The target is a DUF4062 domain-containing protein from the TACK group of archaea.

Target sequence: MKRVFISGPIQGMESDQSYREVIRSICLRCGFEPVDPWLRERIIYRKGKTEVSSFDFIKRDLEDIERCDILVAYMPRLSAGTCMELFYAKLKGKKTITICKIKDPSPWIIAHSDVIIRDIRDLEKHLNKR

Its binding site is a largely hydrophobic surface, formed by helical residues including F55, I58, L62, A80, C83, M84, F87, Y88, L91, W108 and H112, together with the loop residues Q11, R77, L78, S79 and S106.

Starting sequence of the 82-residue minibinder: GIEGLVEGVVGTDDKAEGFRYQEQIYRIVPALPDKDYALAIIALYILALAFVRTYSDSEEDREEAREEMREMAALWRRAAAS

The binder lays helix 3 across this site, with support from helices 2 and 4. Each trial makes one or more substitutions in the baseline, the best design so far. All structures and binding outcomes are computer predictions rather than measurements.

## Trial 1: I42F and Y45V

When I42F and Y45V are modeled together, the complex is destabilized. In baseline helix 3, I42 rests against target F55, and Y45 against target I58, A80 and M84. The variant cannot be placed reliably, so the effects of enlarging one side chain and shrinking the other remain unresolved.

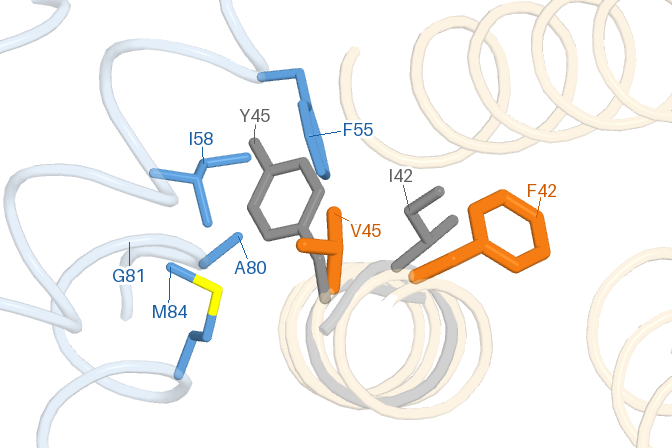
I42F and Y45V are overlaid on the baseline pose, with old side chains gray, new ones orange, and target F55, I58, A80 and M84 blue. These views use one predicted model apiece and draw its polar contacts as dashes; the description keeps to bonds found in a majority of the models.

## Trial 2: L44V

Predicted binding worsens with L44V. Binder L44, in helix 3, contacts target M84 and Y88. The variant's contacts are uncertain, but valine may be too short to reach these partners.

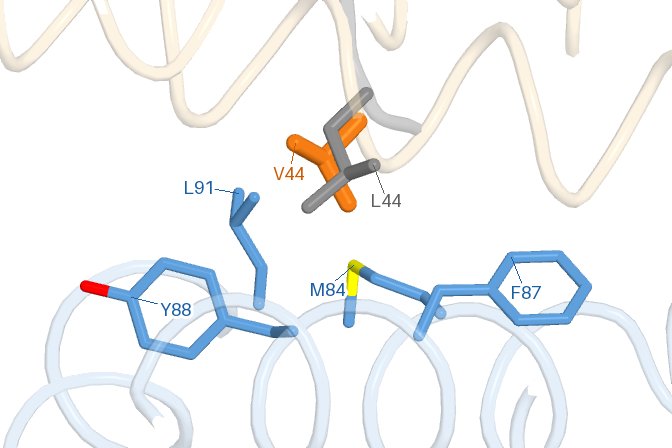
L44V is shown with target M84, F87, Y88 and L91.

## Trial 3: Y45F

If the binder undergoes Y45F, its complex is expected to form less readily. Phenylalanine keeps the ring that meets target I58, A80 and M84, yet yields no dependable structure. The hydroxyl appears to matter, although the baseline shows no hydrogen bond from it to the target that would explain why.

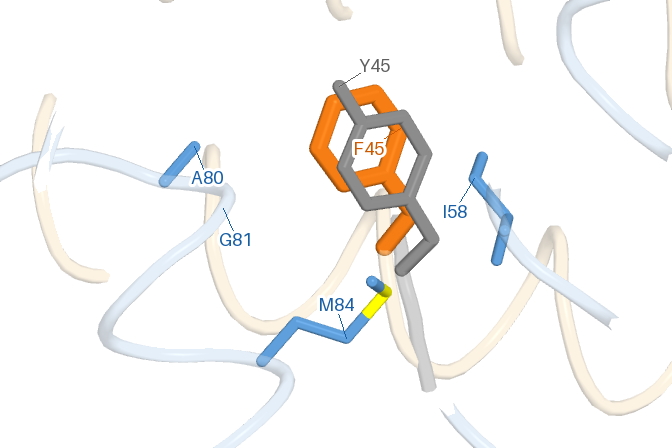
Y45F is shown with target I58, A80, G81 and M84.

## Trial 4: Y45L

For Y45L, the predicted verdict is unfavorable. The binding geometry is again uncertain. Taken with Y45F, this suggests that hydrophobicity alone does not reproduce tyrosine's fit against target I58, A80 and M84.

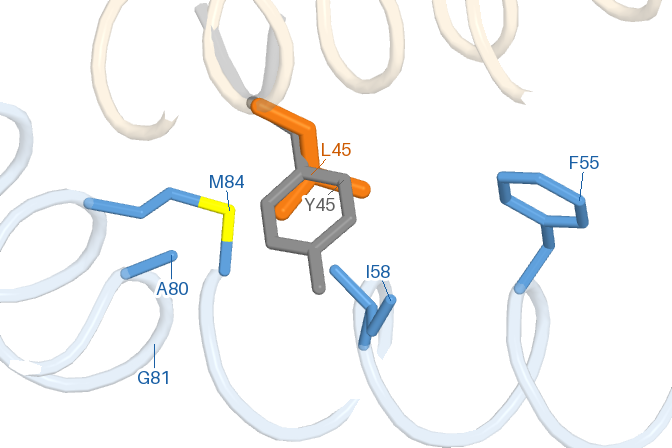
Y45L is shown with target F55, I58, A80 and M84.

## Trial 5: L49F

Modeling L49F destabilizes the complex. Binder L49, in helix 3, sits against target A80. An aromatic ring may crowd this close approach, though the variant has no reliable placement to confirm it.

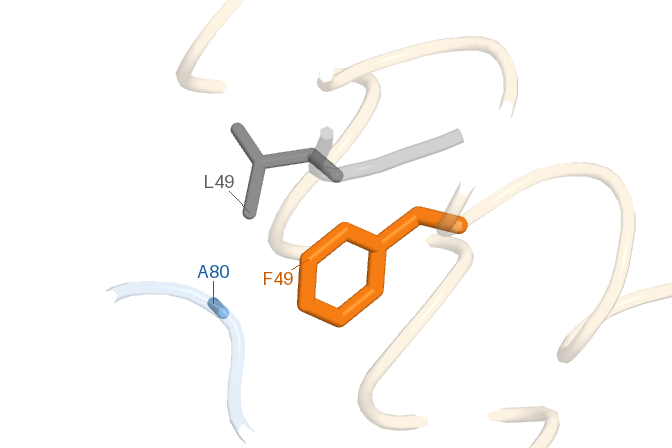
L49F is shown beside target A80.

## Trial 6: Q22L and P30L

Predicted binding improves greatly with Q22L and P30L, and both helix 2 substitutions enter the baseline. Binder Q22 only grazes target W108, whereas L22 packs against it. Position 30 stays in marginal contact with target L91. Elsewhere, binder Y55 gains contact with target W108, and binder Y37 trades hydrogen bonds to target E66 and Y88 for packing on K59.

Leucine plausibly covers the tryptophan ring better than polar glutamine, and removing proline may steady the helix. Neither substitution is tested alone, so the credit cannot be assigned.

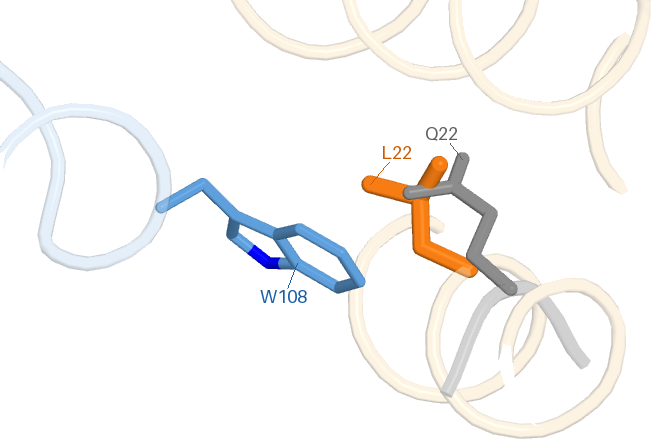
Q22L is shown beside target W108.

## Trial 7: Y37F

With Y37F, the complex is expected to form about as readily, and the baseline keeps Y37. Either ring at this helix 3 position leans on target K59, so the hydroxyl seems dispensable. The hydrogen bond from binder E64 to target Q11 disappears without evident cost.

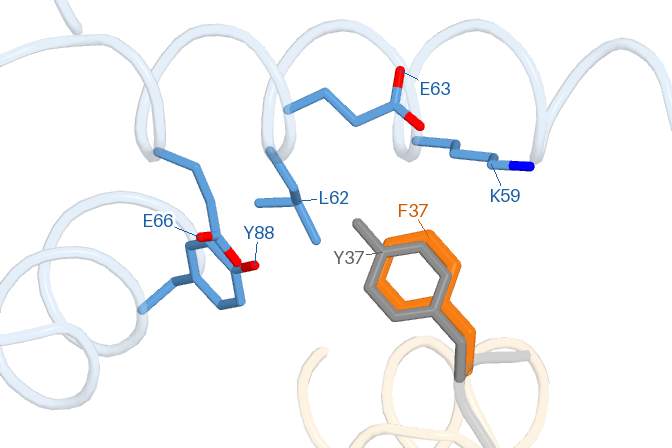
Y37F is shown with target K59, L62, E66 and Y88.

## Trial 8: L47W

The computed verdict on L47W is unfavorable. Both side chains reach from helix 3 to target F87 and W108, but neighboring binder A48 loses contact with target C83. The bulky indole may prevent the helix from seating closely.

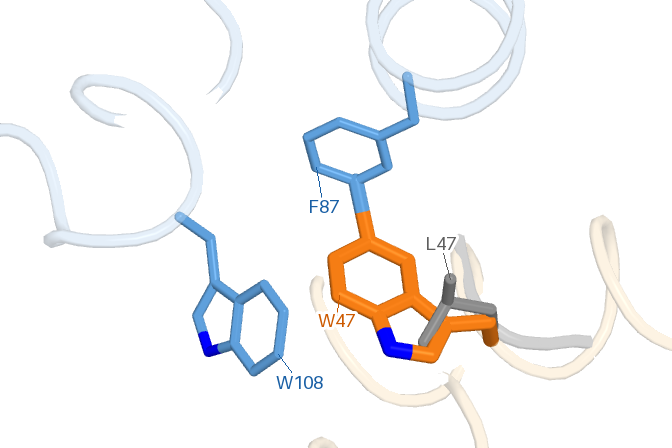
L47W is shown with target F87 and W108.

## Trial 9: A38E

When A38E is modeled, the complex is stabilized, and the substitution joins the baseline. In helix 3, A38 packs against target F55, while E38 only brushes F55 and K59. Binder Y37 also loses its packing on that lysine. Packing therefore does not explain the gain, though attraction between glutamate and target K59 may contribute.

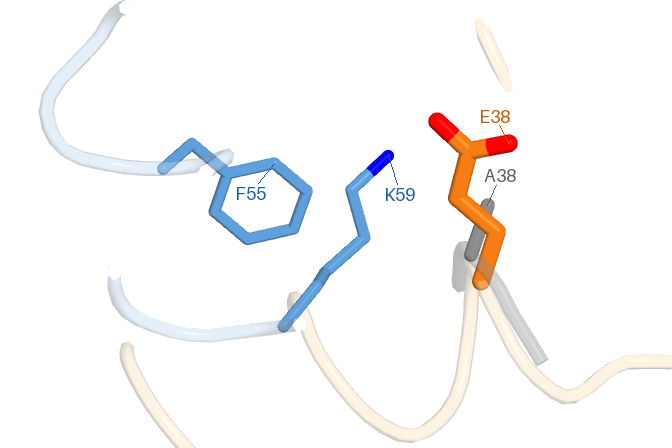
A38E is shown with target F55 and K59.

## Trial 10: E23R and M72R

Predicted binding worsens sharply with E23R and M72R. Position 23, in helix 2, skims target W108 before and after, while position 72, in helix 4, shifts its light contact from target F55 to target E51. These contacts do not account for so large a loss. Added positive charge is a possible cause, but neither substitution is isolated.

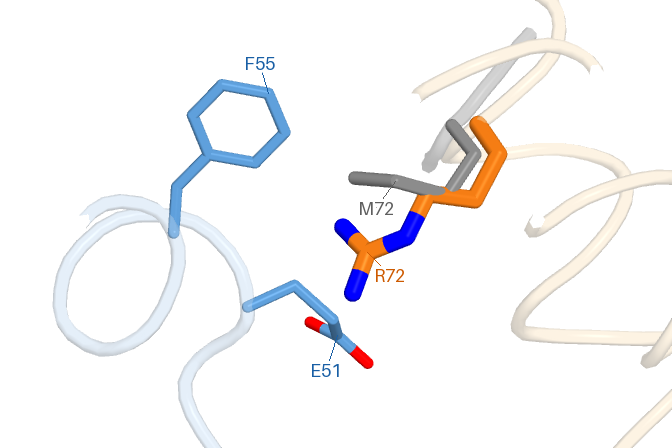
M72R is shown with target E51 and F55.

## Trial 11: F19W and Y55D

If the binder takes F19W and Y55D, its complex is expected to form far less readily. In the baseline, F19 of helix 2 contacts target W108, and Y55 of helix 3 contacts target S106 and W108. Both changes thus affect partners of the same tryptophan, and the variant gives no trustworthy arrangement to inspect.

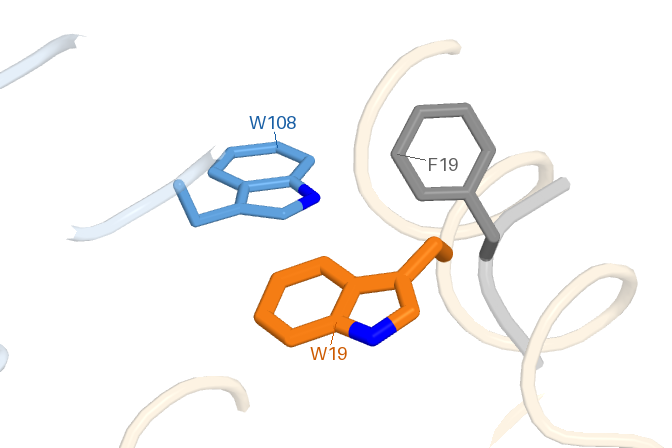
F19W is overlaid on the baseline pose beside target W108.

## Trial 12: Y55D

For Y55D alone, the predicted verdict is strongly unfavorable. The binder's placement becomes uncertain. A short, charged aspartate probably cannot replace the ring that covers target S106 and W108. This substitution could account for the previous loss without any contribution from F19W.

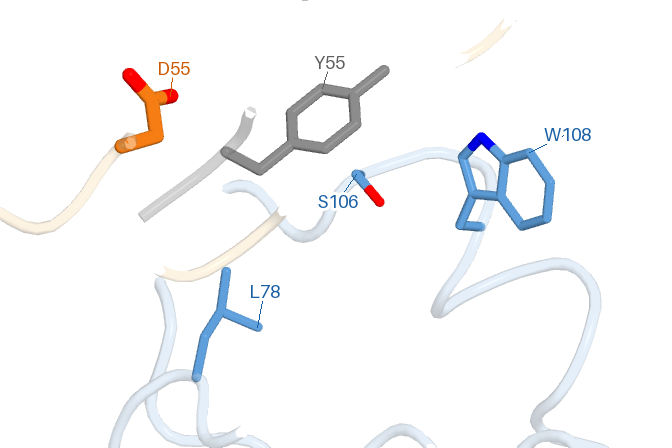
Y55D is overlaid on the baseline pose with target L78, S106 and W108.

## Trial 13: F19L

Modeling F19L leaves the complex essentially unaffected, and the baseline keeps F19. Leucine still contacts target W108, suggesting that aromaticity is unnecessary here. Binder Y26 gains packing on target H112, while binder Y55 loses it on target W108.

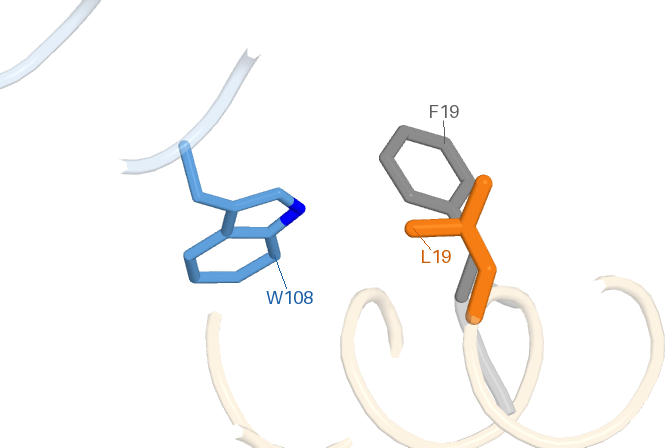
F19L is shown beside target W108.

## Trial 14: L22H and F51Y

Computed binding worsens with L22H and F51Y. Binder H22 retains packing on target W108 and adds a hydrogen bond to it. In helix 3, Y51 gains a hydrogen bond to target S106 but loses target F87, and binder Y55 loses target W108. The new bonds may not repay the cost of taking polar groups out of water, although either substitution could be responsible.

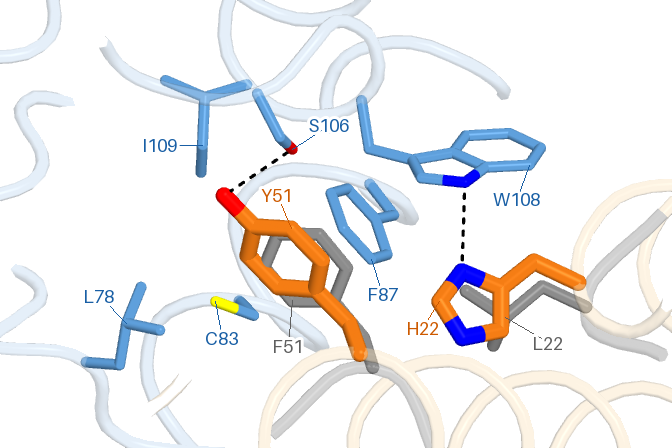
L22H and F51Y are shown with target L78, C83, F87, S106, W108 and I109.

## Trial 15: L39R and Y55D

With L39R and Y55D, the complex is predicted to form far less readily. Binder L39, in helix 3, has no consistent target partner, and the variant's geometry is unresolved. Removing the tyrosine from target S106 and W108 is the likely cause, and L39R does not rescue it.

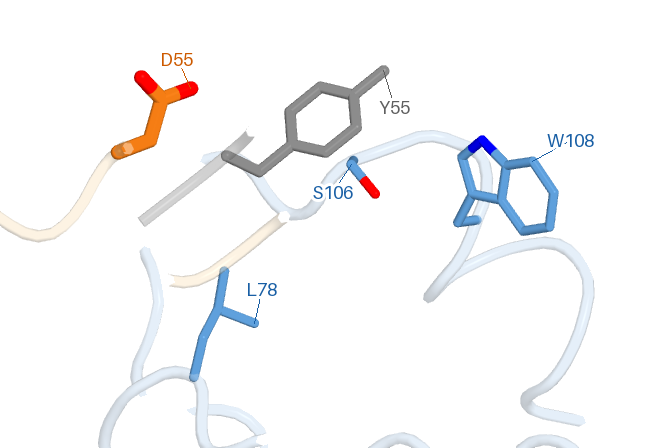
Y55D is overlaid on the baseline pose with target L78, S106 and W108.

## Trial 16: I42Y

The computed verdict on I42Y is strongly unfavorable. Tyrosine contacts target F55 as isoleucine does, and binder Y26 gains packing on target H112, so the contacts leave the loss unexplained. A large ring may fit poorly here, which would also agree with the paired trial containing I42F.

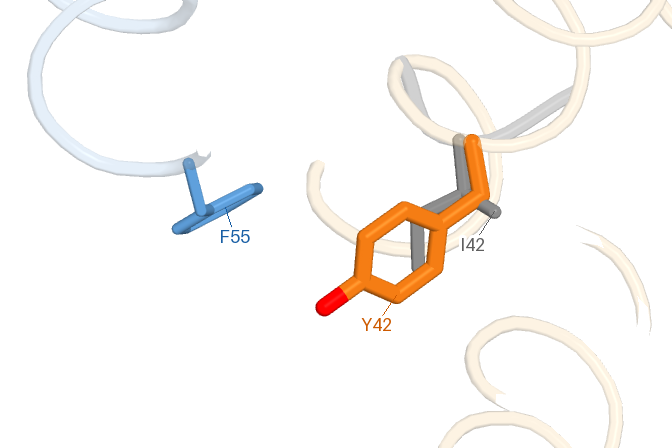
I42Y is shown beside target F55.

## Trial 17: F51V

When F51V is modeled, the complex is stabilized, and the variant becomes the baseline. Valine keeps contact with target L78, F87 and W108 but gives up C83, S106 and I109. Meanwhile, binder F19, Y26 and L44 gain packing on target P107, H112 and F87, respectively. The smaller side chain may let helices 2 and 3 settle more closely.

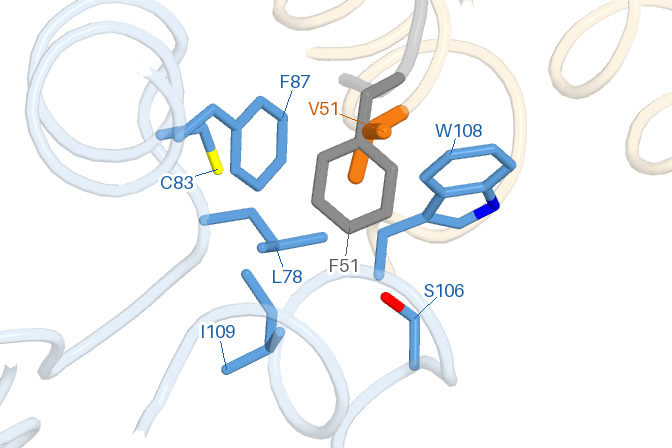
F51V is shown with target L78, C83, F87, S106, W108 and I109.

## Final design

The best design carries Q22L, P30L, A38E and F51V. It has a confidently modeled interface and is predicted to bind far better than the start.

Final sequence: GIEGLVEGVVGTDDKAEGFRYLEQIYRIVLALPDKDYELAIIALYILALAVVRTYSDSEEDREEAREEMREMAALWRRAAAS

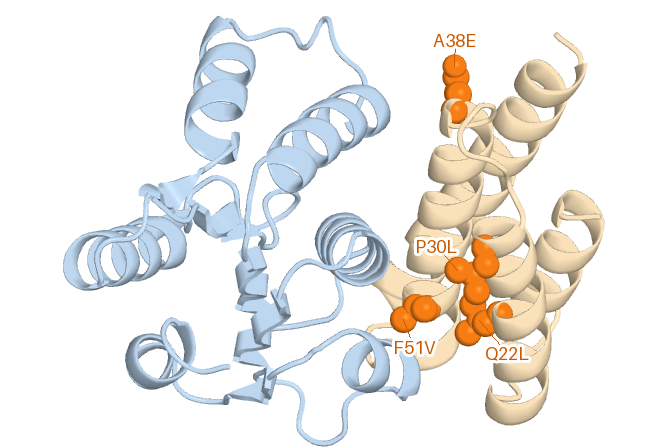
The final complex shows the target in pale blue and the binder in pale orange, with the substituted side chains as orange spheres.

## What the target wants

The predictions favor a closely fitted hydrophobic face on binder helix 3. It places isoleucine at 42 against target F55, leucine at 44 and tyrosine at 45 around target M84, and leucine at 49 against target A80. Binder I41, A48 and V52 complete this face but are untested, as are the helix 4 links from D61 to target R77 and from E64 to target Q11.

Around target W108, the predictions favor binder phenylalanine or leucine at 19, leucine at 22 and 47, compact valine at 51 and tyrosine at 55. Binder Y26 also lies here and hydrogen bonds to target H112. The benefit of L22 is seen only together with L30, and glutamate is preferred to alanine at binder position 38, near target K59.

The predictions disfavor larger aromatic residues at binder positions 42, 47 and 49, valine at 44, nonpolar replacements for Y45 and especially aspartate at 55. They also disfavor the arginine pair at 23 and 72 and the polar pair H22 and Y51. Overall, they reward side chains that fit the surface over added bulk or extra hydrogen bonds.